# Side-chain swaps in a minibinder against an Enterobacterales immunity protein

The target was the Immunity protein 30 domain-containing protein from Enterobacterales.

Target sequence: MYKEFDLCITDFSNDNEPGDYWYDCGIVECSRILSKFNELDWSNLFDVLEHKSIFWKIRLVECLGDLKNSHELNIILTLIDTDDYDLFISCVDSLRSIGSHSLSEDDLNKINDKIYHLEQNASLPVKSVLDSFSHKFKRK

Starting binder sequence: NDDAFFTYEDFLRFLRELGGLFRRARPHVREIFELLMGGNPDELMDEREWRERAEEHGIELDEEVELFVRAFFEEMRERARRQ

All structures and effects described here were computed, and none was confirmed by experiment.

## Round 1: R26Y+E78L

Binder R26, in helix 2, formed salt bridges with target D20 and D24 and lay against target Y23, while E78, in helix 4, only grazed target L124. The pair of swaps was predicted to be harmful.

Y26 kept the Y23 contact and hydrogen-bonded to D20, and L78 settled onto L124. The added packing probably could not repay the lost salt bridges.

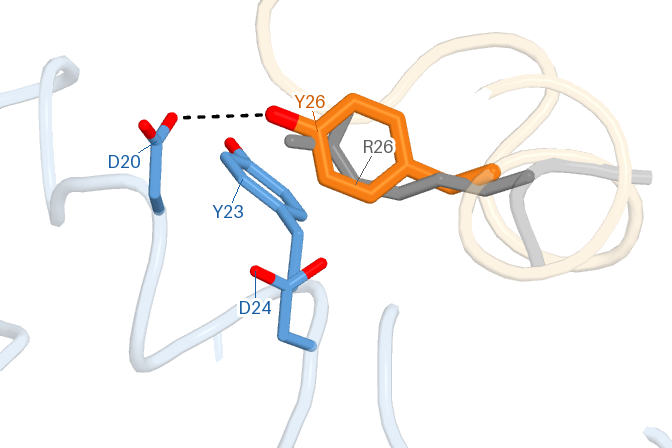
R26Y, with the old side chain in gray, the new one in orange, and target D20, Y23 and D24 in blue. These views use one predicted model apiece and draw its polar contacts as dashes; the discussion ignores those that don't recur across predictions.

## Round 2: E9D+L21P

E9, in binder helix 1, had no lasting contact with the target, whereas L21, in the following loop, rested on target D93, P125, V126 and V129. Together these swaps were predicted to be deleterious.

D9 stayed off the interface, and P21 only brushed the leucine's former partners. Proline, which has less reach and constrains the backbone, seemed the likelier cause.

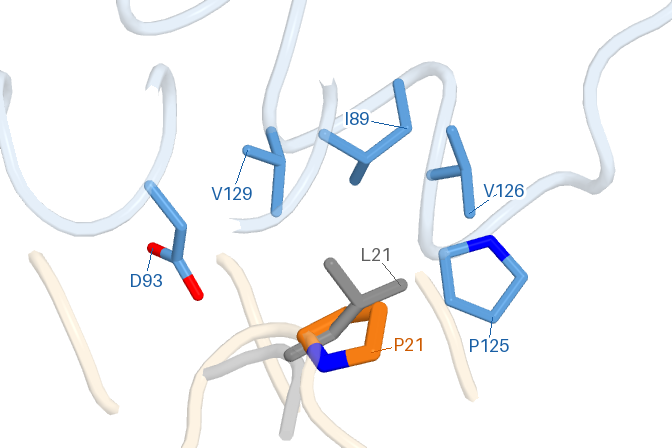
L21P beside target I89, D93, P125, V126 and V129.

## Round 3: L21A

The same leucine, lying across that largely nonpolar target patch, was swapped alone. Alanine was predicted to be harmful here.

A21 made only glancing contact with target D93 and V129, suggesting that the starting loop relied on leucine to reach the surface.

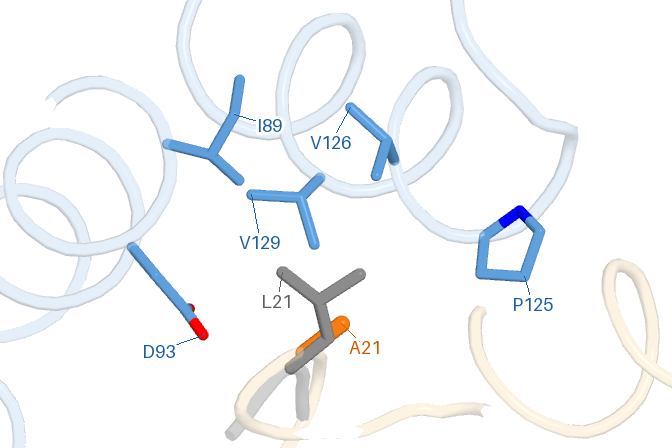
L21A among target I89, D93, P125, V126 and V129.

## Round 4: R26N

Asparagine replaced the binder arginine that paired with target D20 and D24 and leaned on target Y23. The effect was predicted to be deleterious, so the starting sequence remained the working design.

N26 found no steady partner. A short, neutral amide presumably could neither reach the aspartates nor complement their charge.

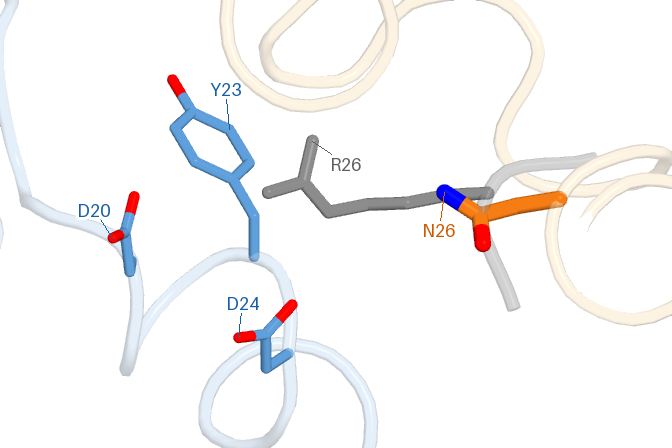
R26N facing target D20, Y23 and D24.

## Round 5: R30K

One turn further along helix 2, binder R30 made a salt bridge with target D24. Lysine was predicted to be beneficial and entered the working design.

K30 made the same salt bridge, so the contacts did not explain the gain.

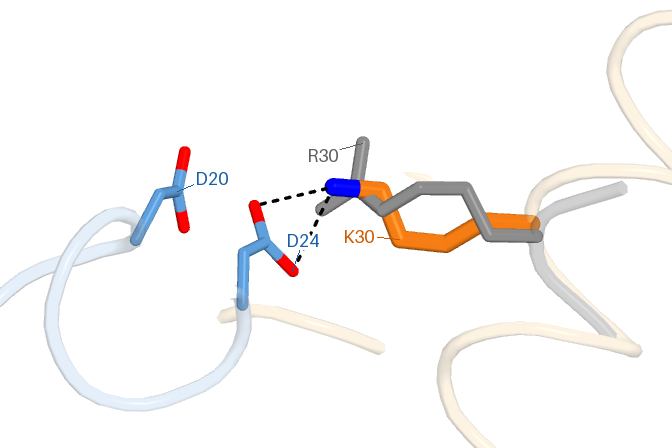
R30K near target D20 and D24.

## Round 6: L18A+F22H

Binder L18, in helix 1, touched target P125. F22, in the loop, covered target P125 and V129 while its backbone hydrogen-bonded to target D93. This combination was predicted to be helpful, and both swaps were kept.

A18 still reached P125. H22 retained the D93 and V129 contacts and hydrogen-bonded to the P125 backbone, while binder L21 traded target P125 for I89. Smaller side chains may have let the loop settle differently, though neither swap could be credited individually.

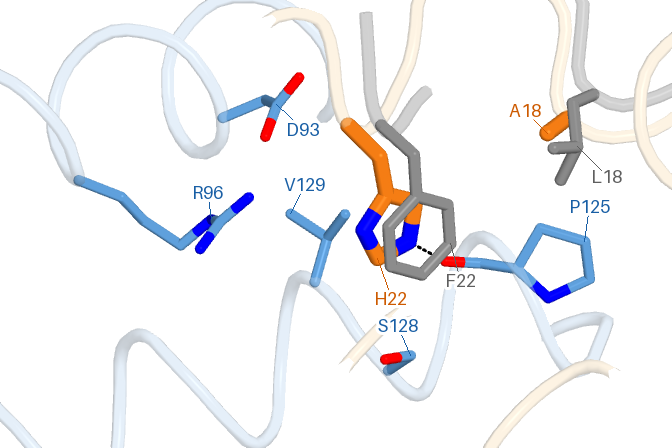
F22H and L18A with target D93, R96, P125, S128 and V129.

## Round 7: R23V+R24Y

In helix 2, binder R23 touched target I27, formed a salt bridge with D93, and hydrogen-bonded to S94 and the E62 backbone. Its neighbour R24 paired with target D66 and hydrogen-bonded to S97. Replacing both was predicted to be strongly deleterious.

V23 kept only the I27 contact, while Y24 lay on D66 and bonded to the backbone of target L64. Losing two positive charges and their polar network on an acidic surface was the probable cost.

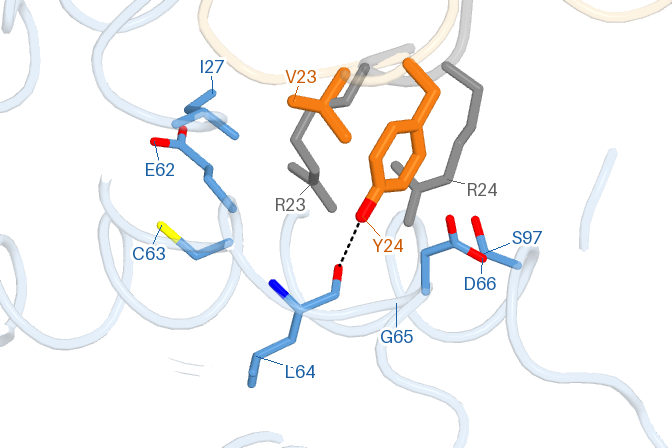
R23V and R24Y with target I27, E62, L64, D66 and S97.

## Round 8: F14W

Binder F14, in helix 1, sat against target P125. Enlarging its ring was predicted to be very harmful.

W14 still met P125, but binder A18 lost that contact, and L21 moved from target I89 and D93 to P125. The bulkier indole may have disturbed the surrounding fit, despite new hydrogen bonds from the loop.

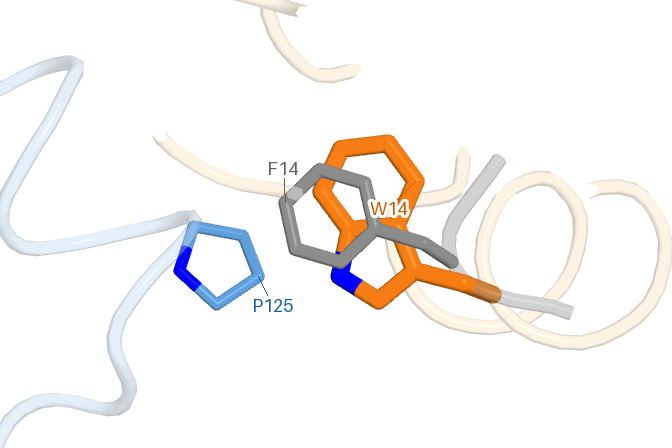
F14W next to target P125.

## Round 9: L21A+H22L

In the working design, L21 contacted target I89, D93, V126 and V129, and H22 touched V129 and hydrogen-bonded with D93 and the P125 backbone. The double swap was predicted to be beneficial and was carried forward.

A21 nestled against P125 and V126, L22 kept V129 and its backbone bond to D93, and binder G20 regained a backbone hydrogen bond to target Y23. Since L21A alone had been unfavorable in the starting design, its effect apparently depended on its neighbours, perhaps those at positions 18 and 22.

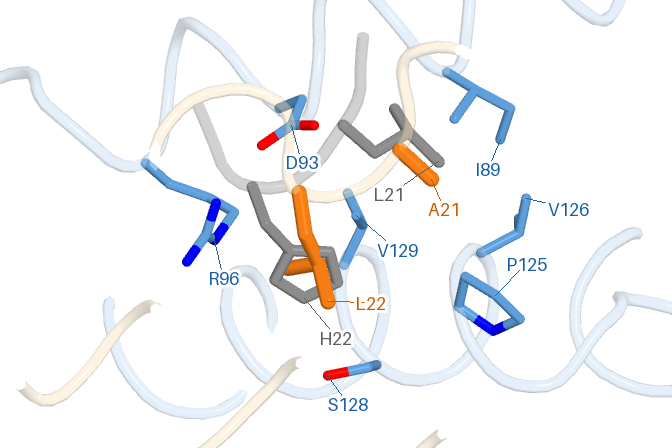
L21A and H22L with target I89, D93, P125, V126 and V129.

## Round 10: G20E+L67A

Binder G20 supplied that backbone bond to target Y23, while L67, in helix 4, merely skimmed target R96, S128 and S132. These swaps were predicted to be severely harmful.

The binder could no longer be placed on the target with confidence, so no new contacts could be read. The loop may need glycine's backbone freedom, but L67A could also have been responsible.

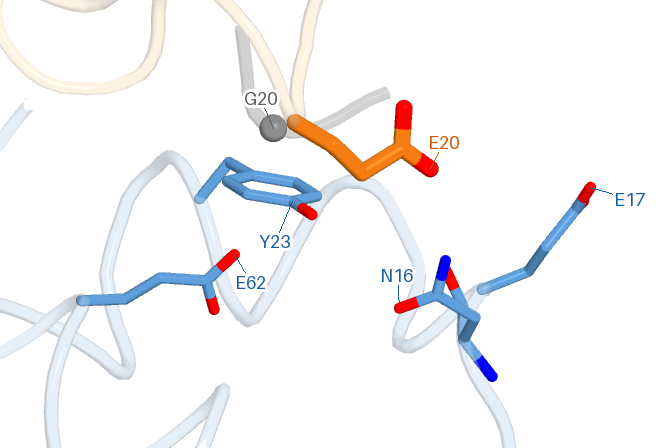
G20E with target N16, E17, Y23 and E62.

## Round 11: L67S

Binder L67, with its faint contacts to target R96, S128 and S132, was now changed by itself. Serine was predicted to be highly deleterious.

S67 just brushed S128, binder E75 left target L124, and R23 lost a bond to the backbone of target V61. These modest changes hardly explained so large an effect. Possibly the leucine supported the binder's own helix packing.

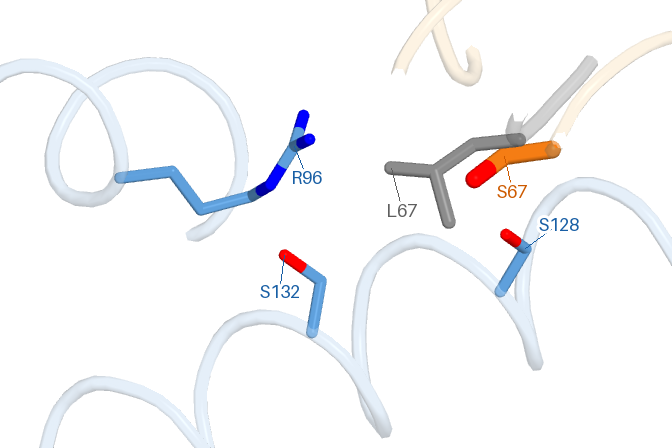
L67S near target R96, S128 and S132.

## Round 12: R26Y

Binder R26 at this stage paired with target D20 and lay against target Y23. On its own, the swap to tyrosine was predicted to be very harmful.

Y26 preserved the packing but not the salt bridge, and binder L22 lost its backbone bond to target D93. As in the earlier swaps here, positive charge appeared to matter.

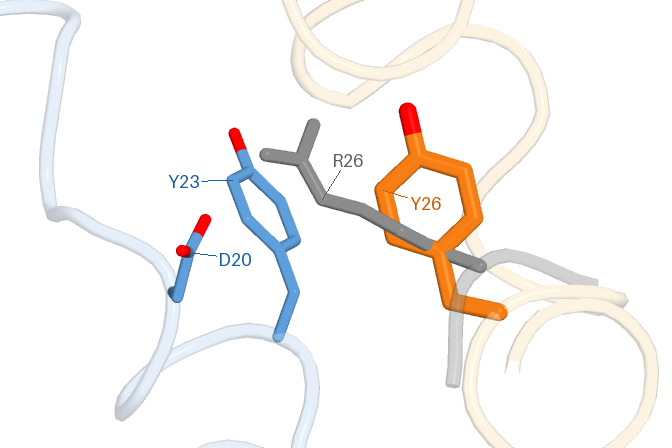
R26Y beside target D20 and Y23.

## Round 13: L22Y

Binder L22 rested on target V129, with its backbone bonded to target D93. A tyrosine in its place was predicted to be strongly deleterious.

Y22 gained hydrogen bonds to target S128 and the P125 backbone, but the D93 bond vanished and binder A21 came away from P125 and V126. The long ring probably displaced the loop.

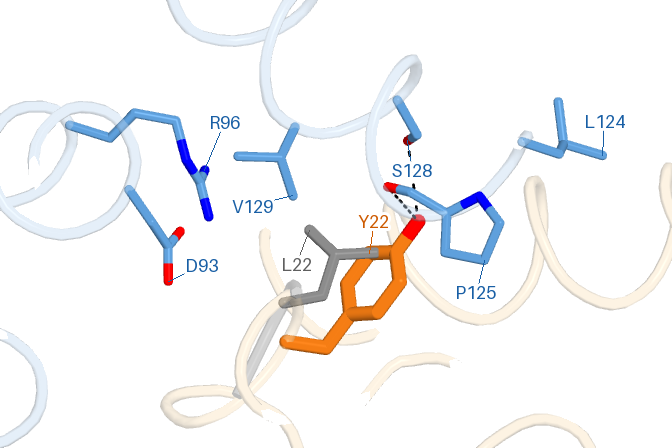
L22Y with target D93, P125, S128 and V129.

## Round 14: A18M+K30R

Binder A18 touched target P125, and K30 by now bridged both target D20 and D24. Swapping the two was predicted to be harmful.

M18 and R30 kept those partners, so the contacts offered little explanation, although binder R24 lost a bond to the backbone of target D93. The result agreed with the earlier preference for lysine, without separating the two swaps.

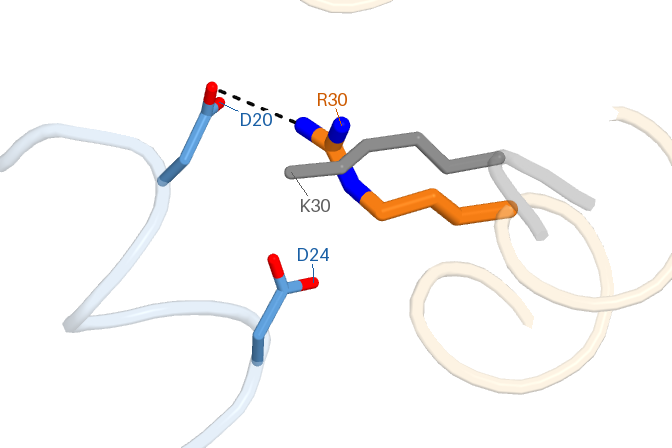
K30R facing target D20 and D24.

## Round 15: E31Q

E31, in binder helix 2, had no persistent partner on the target. Removing its charge was predicted to be neutral, and the working design kept the glutamate.

Q31 likewise stayed clear of the target, which probably explained the indifference.

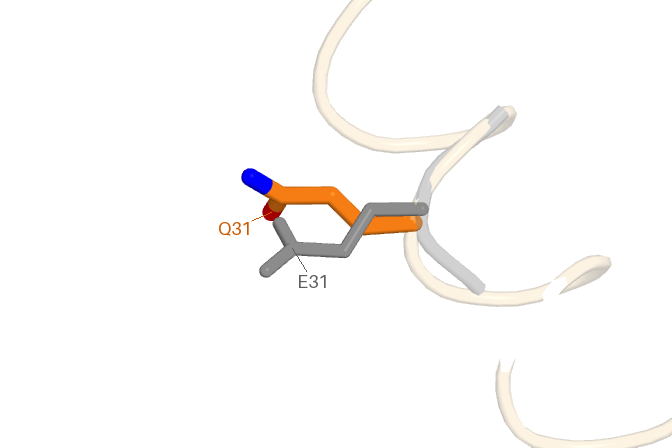
E31Q, with no target residue near enough to be drawn.

## Round 16: A21I+P27S

Binder A21 lay on target P125 and V126, and P27, in helix 2, against target D24. The pair was predicted to be deleterious.

I21 reached no additional partners, and S27 scarcely met D24. Crowding by the branched isoleucine, loss of the proline's packing, or both could have accounted for this.

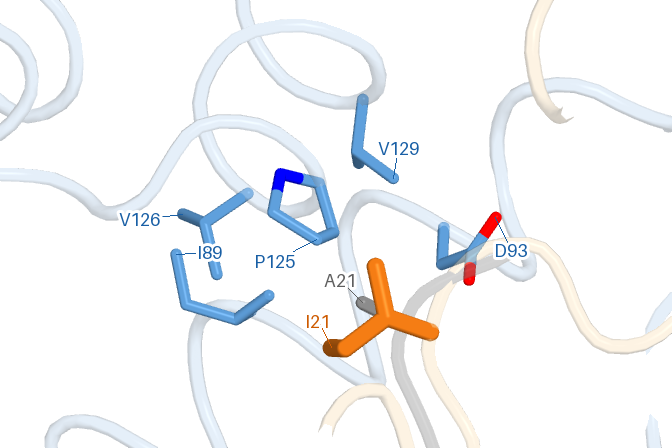
A21I among target I89, D93, P125, V126 and V129.

## The design with L18A+L21A+F22L+R30K

The best design was the one reached in round 9, and its accumulated swaps were predicted to be strongly beneficial relative to the start. Its interface was modelled with confidence.

Final binder sequence: NDDAFFTYEDFLRFLREAGGALRRARPHVKEIFELLMGGNPDELMDEREWRERAEEHGIELDEEVELFVRAFFEEMRERARRQ

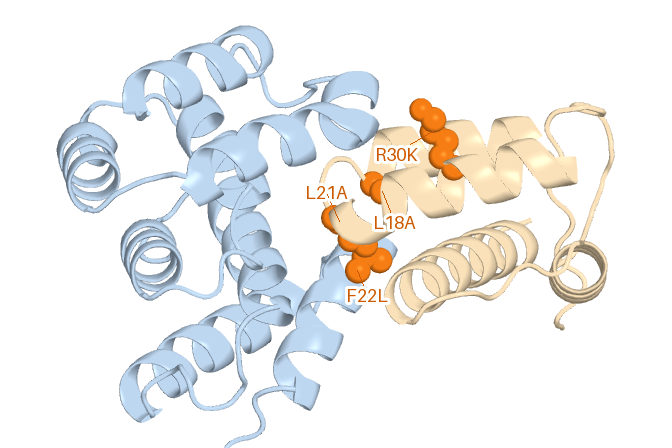
The whole final complex, with the target in pale blue, the binder in pale orange and the side chains that differ from the start as orange spheres.

## What this target wanted from a binder

The predictions favored long, positively charged side chains along binder helix 2, facing the target's acidic residues. Binder R23 paired with target D93, R24 with target D66, R26 with target D20, and K30 with target D20 and D24. Every design that gave up any of those three arginines fared worse, whereas lysine was preferred to arginine at position 30.

Against the nonpolar target patch of P125, V126 and V129, the predictions favored a compact hydrophobic set of binder F14, A18, A21 and L22, with backbone hydrogen bonds from G20 to target Y23 and from L22 to target D93. These residues were best treated as a group, because alanine at 21 was unfavorable in the original surroundings. In helix 4, binder E64 paired with target R96, and A71, E74 and E75 met target L124, though none of these four was varied. Leucine was favored at 67 despite its slight contact.

The predictions argued against tryptophan at 14, tyrosine at 22, serine at 67 and neutral residues at 26. Changes to G20 and P27 also looked risky, but were tried only alongside other swaps. Extra hydrogen bonds did not rescue designs that lost a salt bridge or disturbed the loop's packing.